Interviewer: How can a binder grip a surface that mixes aromatic and aliphatic side chains with charged ones, without stranding polar groups away from water? The target is a dihydroorotate dehydrogenase catalytic domain-containing protein from a Chloroflexota bacterium.

Target: MAFPIHHSAFIVHHLIELAPSHKIGLALNSPLIAGGGAFGFADEYAPLVDFSRFGAFITNPITLRPRSPADGPRVIPFPGGALIHTGLPNAGLSAVVRDCERKWAKMGCPVVIHVAATTPEEAAACAERLDRVEAVAGIEVGFRDDESLSDAESMLREMIQRARQPIIVSLPHARAAAFARMAERAGAQALTVTAPPRGTLRRGSDWVSGRLYGPSLLPSALSVVREIKKQTALPMIGAGGAHTKADVEAMLEAGASAVMVDSAVWVDAVGVSRLSATQTPTPDSASFL

Starting minibinder, 91 residues: MSFIELAEELIEELAKGSDSEKIEELLEELREKAEKLNDENAENIVELFEDVVEERKEVIQSDDDSKDAAYYVKYDIVTVQFNNFAISRSS

Here is the predicted structure of the unmutated complex.
Amino acid sequence: MAFPIHHSAFIVHHLIELAPSHKIGLALNSPLIAGGGAFGFADEYAPLVDFSRFGAFITNPITLRPRSPADGPRVIPFPGGALIHTGLPNAGLSAVVRDCERKWAKMGCPVVIHVAATTPEEAAACAERLDRVEAVAGIEVGFRDDESLSDAESMLREMIQRARQPIIVSLPHARAAAFARMAERAGAQALTVTAPPRGTLRRGSDWVSGRLYGPSLLPSALSVVREIKKQTALPMIGAGGAHTKADVEAMLEAGASAVMVDSAVWVDAVGVSRLSATQTPTPDSASFL
Amino acid sequence: MSFIELAEELIEELAKGSDSEKIEELLEELREKAEKLNDENAENIVELFEDVVEERKEVIQSDDDSKDAAYYVKYDIVTVQFNNFAISRSS
Repeated sequence: MAFPIHHSAFIVHHLIELAPSHKIGLALNSPLIAGGGAFGFADEYAPLVDFSRFGAFITNPITLRPRSPADGPRVIPFPGGALIHTGLPNAGLSAVVRDCERKWAKMGCPVVIHVAATTPEEAAACAERLDRVEAVAGIEVGFRDDESLSDAESMLREMIQRARQPIIVSLPHARAAAFARMAERAGAQALTVTAPPRGTLRRGSDWVSGRLYGPSLLPSALSVVREIKKQTALPMIGAGGAHTKADVEAMLEAGASAVMVDSAVWVDAVGVSRLSATQTPTPDSASFL
Repeated sequence: MSFIELAEELIEELAKGSDSEKIEELLEELREKAEKLNDENAENIVELFEDVVEERKEVIQSDDDSKDAAYYVKYDIVTVQFNNFAISRSS
């Protein structure tokens, strides 16, 4: 124990670096990452979630131009989870930055912007817009499951060339290994393993396709994390179905450097920041003798 | 009406695009029910609904359709949170 002249709390022993070869880096004080499209763009959960206890916050997907929400029901529960079909509603990158930049500066943890670009030109424009935003500590890029590897690589290279922030690639679930190799080759600094898998459910007379969330995903997510660990030296964010402290520990043991929390916020928004086995120390002027 | 029944009605009336007086009335009744329950999770649900209703006011006053996205994200957040709250209390 060092001299606790100006504080009395626990010393944080687990500083996690997601961009160890990057000029700026991306250092986390906790292995927990709030993301996966579950937490909004800034402070939507702030009444309930203490983001200062997370290692990072990753926004919902943002596109260059505004997108409207999907019609009809956007959340379809099933045993063990939910299918989410939102249409990626967002105000467009410039408007989101304008509206949220000051909120990001006050989040209490590093903020990562999730960009959902569809062309290299859009990816370049998004990166250029984010390049000088000081409140943005990193960029996560996501791809459609059917995106060609060559187009994805072009988008990724355009972003790496133009943004000063480290780039994280959210791997399509069904093609995680191929995208992991492409991402590392192109210069990504970390991988999210993985984006939520797609699925389909019947709702009345309609078929609805969307992204799958919930604790039922954990076993397959662990399998993918273990497999990708064998193929890359990049830091990994383990994603999919982590709802308990034991689930978070399992992701770390599988080889993830950090663990994304998404659907767990829907079960216990107040408690979700406490899923880490390693807690950020609470400063306490009374208790350390 | 119970807290759960009020929340279900508020979700439905928001989805229908009902007038602001109806929405505000339901929100006030929901707040009162949450206070009587003395349940932190119920009060948290009310806070999320308050954020949705406040965002809705800005959408109604705006000529810019791109501002609808923030409203629908907040609406979806409270819908998911409430659904899990309702399930947990029926078990």

Designer: All the structures and binding effects here come from computation, not from experiment. The starting design has no reliably modelled position on the target.

Interviewer: What about Val80Glu, in the binder's fourth helix?

Designer: Val80 has no assignable contacts yet. The edit is predicted to be harmful. The binder remains unplaced, so the structure offers no explanation.

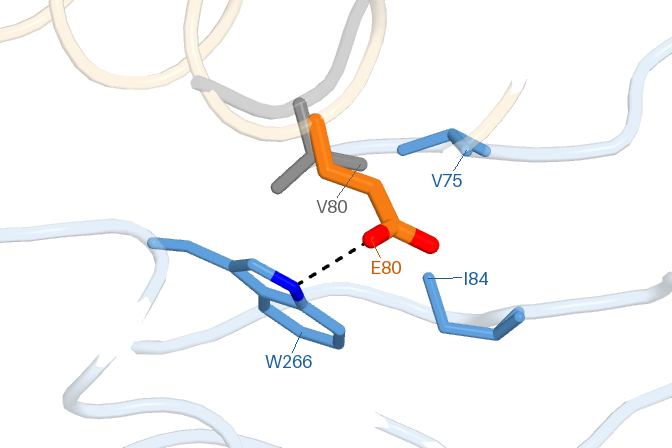
Val80Glu with target Val75, Ile84 and Trp266, the old side chain in gray, the new in orange and target residues in blue. Each close-up shows one of several predicted models, with close polar atoms joined by dashes; the text follows the consensus of the predictions, so the two can differ.

Interviewer: And Val73His, on the same helix?

Designer: Val73 likewise has no known partners. Predicted affinity falls. Again no dependable binding arrangement emerges, and the cause is unclear.

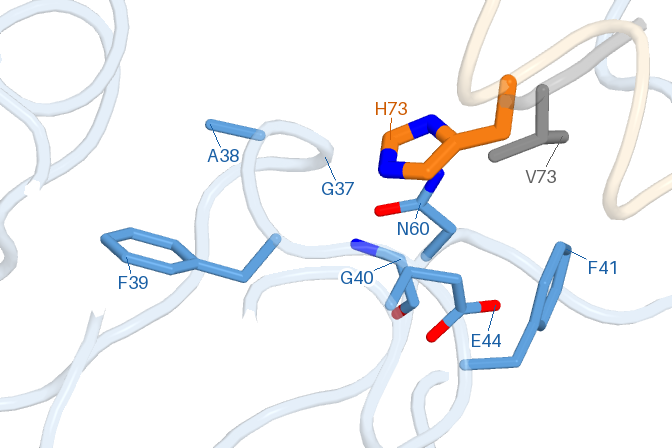
Val73His with target Phe39, Gly40, Phe41 and Glu44.

Interviewer: What happens with Asn44Asp, in the binder's third helix, plus Val73Thr?

Designer: Neither old residue has a defined contact. The pair is predicted to boost binding and becomes the running best. The binder now settles, with Asp44 against target Leu48 and Thr73 against target Phe41 and Glu44. Threonine may suit those mixed neighbors, offering both a methyl and a hydroxyl, but the credit can't be divided between the edits.

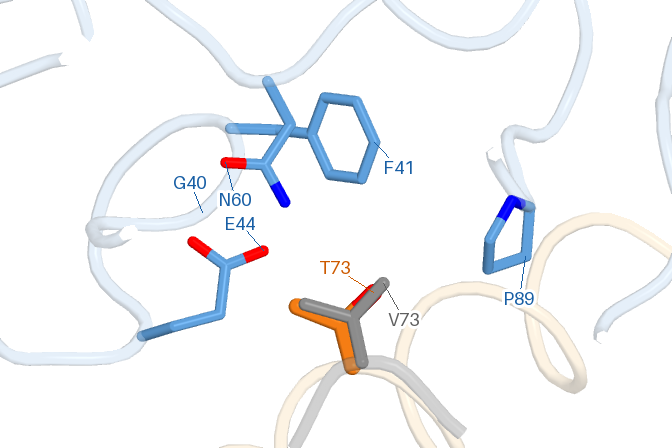
Val73Thr with target Gly40, Phe41 and Glu44.

Interviewer: How does Ile77Val fare?

Designer: Binder Ile77, in the fourth helix, rests on target Glu44 and Tyr45. Predicted affinity falls sharply, and the model can no longer place the binder. Valine is just one carbon smaller, which suggests that isoleucine's full reach matters.

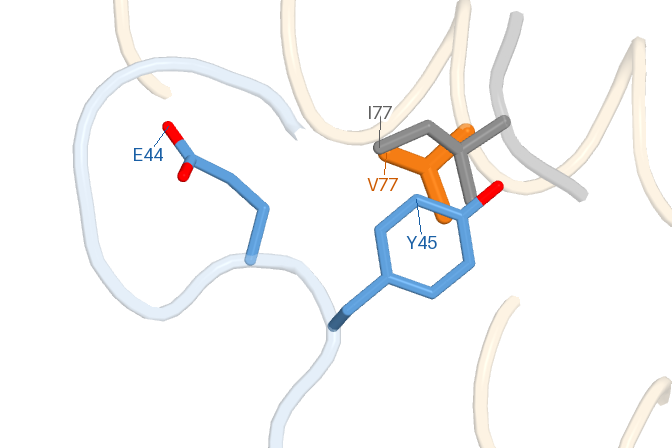
Ile77Val with target Glu44 and Tyr45.

Interviewer: And Leu48Arg, in the binder's third helix?

Designer: That leucine touches Tyr45 and the target's own Leu48. The variant is predicted to be very harmful, and no trustworthy complex remains. A charged group is probably a poor fit for this hydrophobic patch.

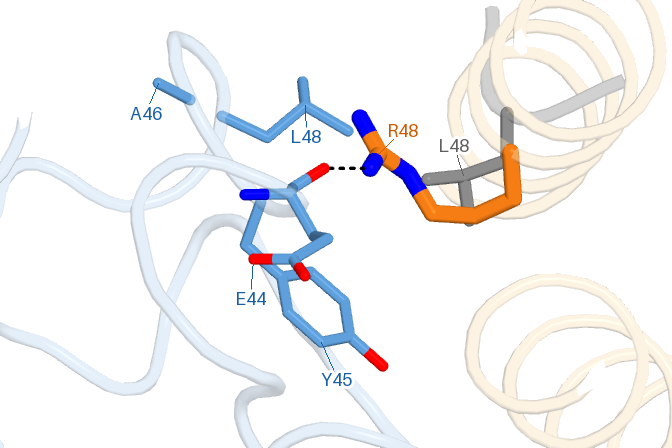
Binder Leu48Arg with target Tyr45 and Leu48.

Interviewer: What does Asp44Phe do?

Designer: Binder Asp44 lies against target Leu48. The swap is predicted to diminish binding, and the binder's placement becomes uncertain. The ring may be too bulky here, despite the nonpolar neighbor.

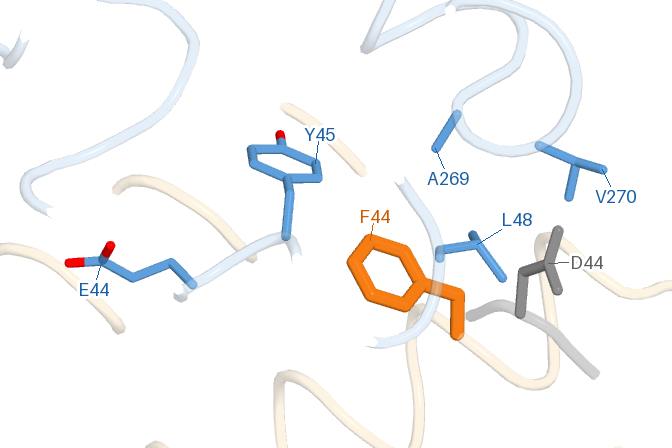
Asp44Phe with target Tyr45, Leu48 and Val270.

Interviewer: What about Gln81Phe, in the binder's fourth helix?

Designer: Gln81 hydrogen-bonds to target Tyr45 and the backbone of Val265 and Trp266, and also leans on Trp266. Predicted affinity falls steeply, with no reliable docking left. Phenylalanine's side chain cannot make those bonds, which likely anchor the helix.

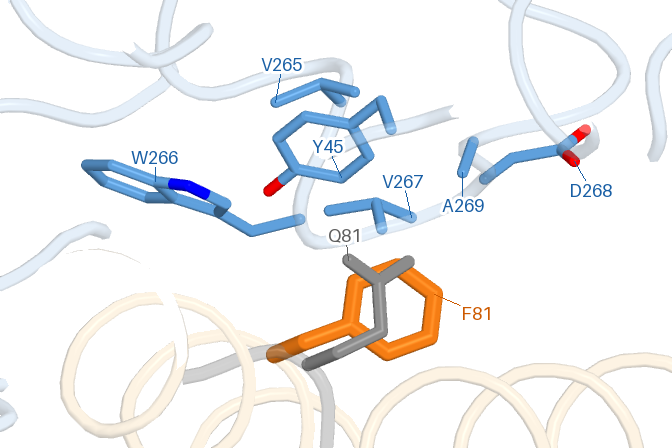
Gln81Phe with target Tyr45, Val265 and Trp266.

Interviewer: And the charge reversal Asp64Lys?

Designer: Asp64, in a binder loop, forms a salt bridge with target Arg98. This edit is predicted to be harmful. Lysine finds no lasting partner, and binder Asp76 loses touch with target Arg74. Presumably an attraction to Arg98 has become a repulsion.

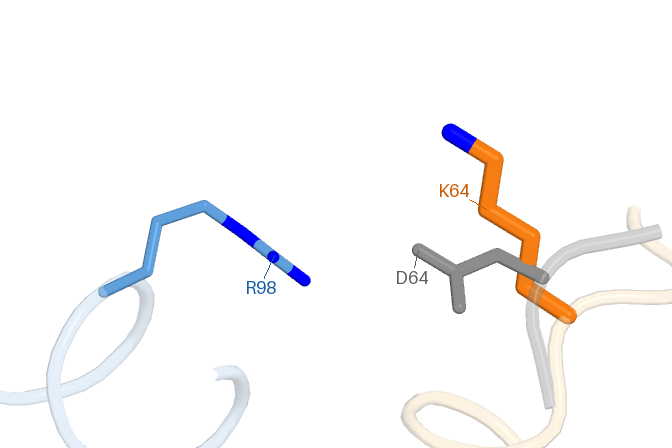
Asp64Lys with target Arg98.

Interviewer: How about Gln81Trp?

Designer: It replaces the same glutamine, bonded to target Tyr45 and the Val265 and Trp266 backbone. It is predicted to diminish binding greatly, leaving the complex undefined. Tryptophan can donate a hydrogen bond, but its large ring probably cannot reproduce the amide's geometry.

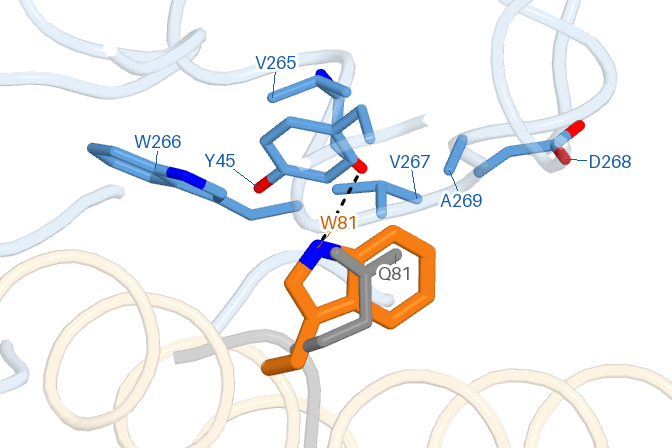
Gln81Trp with target Tyr45, Val265 and Trp266.

Interviewer: What comes of Ala69Ile?

Designer: Ala69, early in the binder's fourth helix, touches target Asn90 and Ala91. Predicted affinity rises, making this the running best. Isoleucine keeps those neighbors and reaches target Pro89, although binder Asp76 slips off target Arg74. The larger side chain probably fills spare room against the loop.

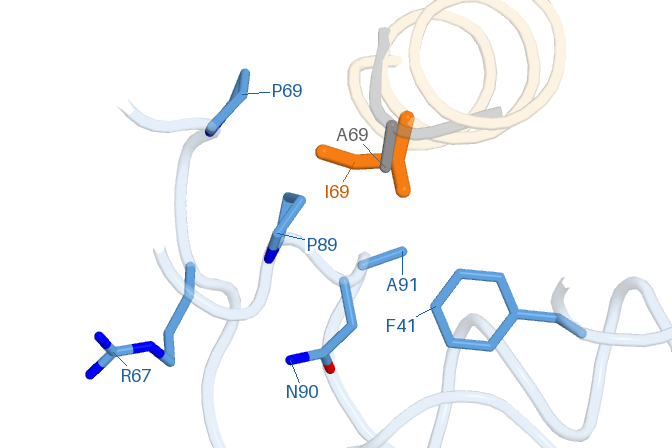
Ala69Ile with target Pro89, Asn90 and Ala91.

Interviewer: And Asn84Phe, at the helix's other end?

Designer: Binder Asn84 hydrogen-bonds to the backbone of target Trp266 and contacts Trp266 and Val267. The edit is predicted to boost binding greatly and is carried forward. The ring spans target Gly81, Ala82, Trp266 and Val267, while binder Asp76 and Thr79 meet target Arg74 and Val75, respectively.

Burying nonpolar surface apparently outweighs several costs. The backbone bond goes, binder Asp64 and Ser66 lose their links to the target's Arg98 and Asp99 patch, and binder Asp44 nears the similarly charged target Asp268.

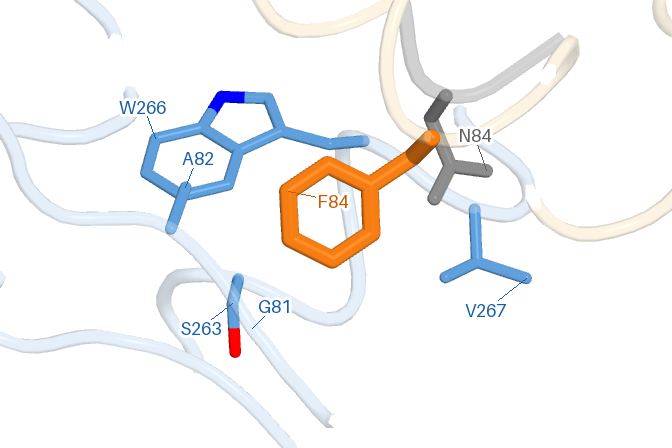
Asn84Phe with target Gly81, Ala82, Trp266 and Val267.

Interviewer: What does Gln81Pro do to that running best?

Designer: Binder Gln81 still bonds to target Tyr45 and the Val265 and Trp266 backbone. Predicted affinity falls a long way. Proline keeps only the contact with Trp266, and the binder shifts, gaining contacts with target Pro47, Leu48 and Pro77 while giving up some with Arg74 and Val75. Missing hydrogen bonds are again the likely cause, and proline may also distort the helix.

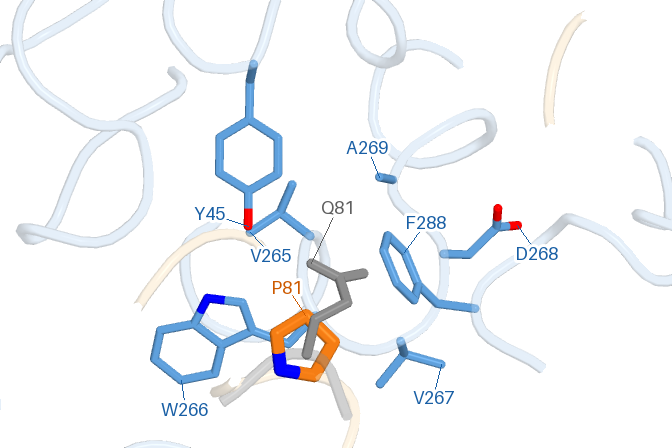
Gln81Pro with target Tyr45, Val265 and Trp266.

Interviewer: What about Leu48Gln together with Ile77Asp?

Designer: Binder Leu48 covers target Tyr45 and Leu48, while binder Ile77 covers target Glu44 and Tyr45. The combination is predicted to be severely harmful, and the binder loses its defined position. Both edits remove hydrophobic cover from Tyr45, and aspartate could repel Glu44, but their separate effects are unknown.

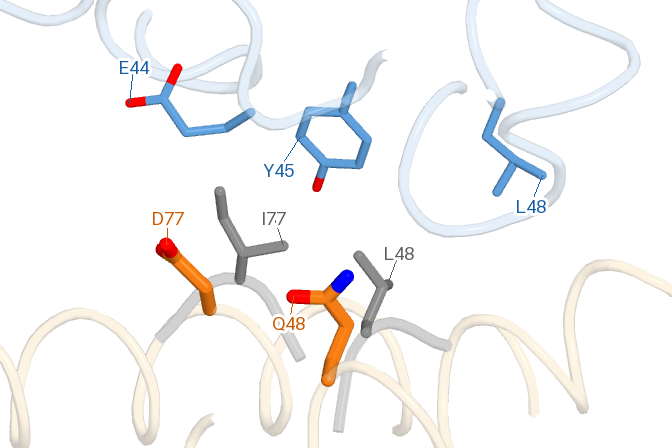
Binder Leu48Gln and Ile77Asp with target Glu44, Tyr45 and Leu48.

Interviewer: And Asn41Lys with Val80Thr?

Designer: Asn41, in the binder's third helix, hydrogen-bonds to the backbone of target Val267. Binder Val80 sits on target Val75 and Trp266. Together the edits are predicted to be helpful, and both are kept. Lys41 forms a salt bridge with target Asp268, and Thr80, shaped much like valine, retains the same neighbors.

Binder Asp64 and Ser66 reconnect with target Arg98, and binder Asp51 meets target Pro47, though some contacts with target Pro89, Arg74 and Val75 lapse. The new charge pair plausibly contributes, but neither edit is tested alone.

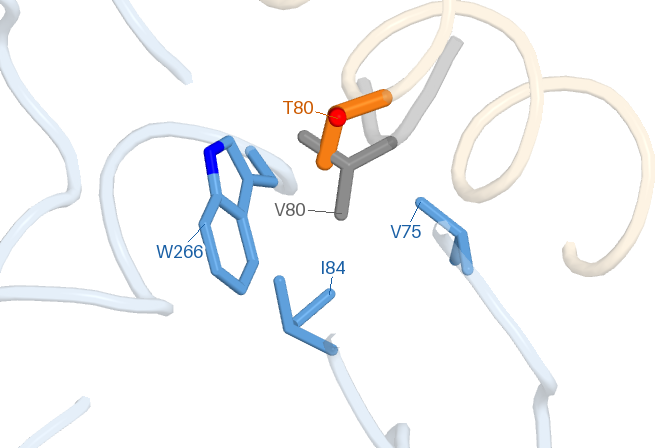
Val80Thr with target Val75, Ile84 and Trp266.

Interviewer: Which design is best overall?

Designer: That last variant, carrying Asn41Lys, Asn44Asp, Ala69Ile, Val73Thr, Val80Thr and Asn84Phe. Its predicted binding is far stronger than the starting design's, and its interface is modelled with confidence.

Final sequence: MSFIELAEELIEELAKGSDSEKIEELLEELREKAEKLNDEKAEDIVELFEDVVEERKEVIQSDDDSKDIAYYTKYDIVTTQFNFFAISRSS

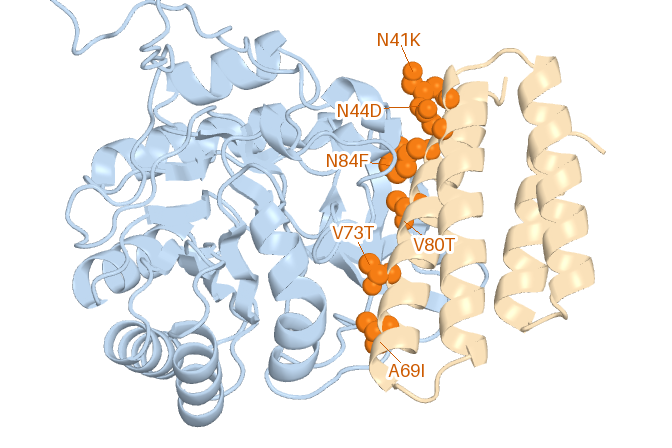
The whole final complex, with the target pale blue, the binder pale orange and side chains that differ from the start as orange spheres.

Interviewer: So what does this target want from a binder?

Designer: The predictions favor a fourth helix that carries most of the interface, supported by the third. Binder Leu48 and Ile77 supply aliphatic cover for target Tyr45, and Gln81 supplies an amide for that tyrosine and the nearby backbone. An aromatic Phe84 suits target Ala82 and Trp266, and a branched Ile69 suits the Asn90 and Ala91 loop.

They also favor opposite charges, with binder Asp64 facing target Arg98 and, less certainly, Lys41 facing target Asp268. Compact Asp44, Thr73 and Thr80 fit the binder, though their support comes from paired edits.

On the binder, the predictions argue against rings or proline at 81, shortening Ile77, making 48 and 77 polar, lysine at 64, phenylalanine at 44, histidine at 73 and glutamate at 80.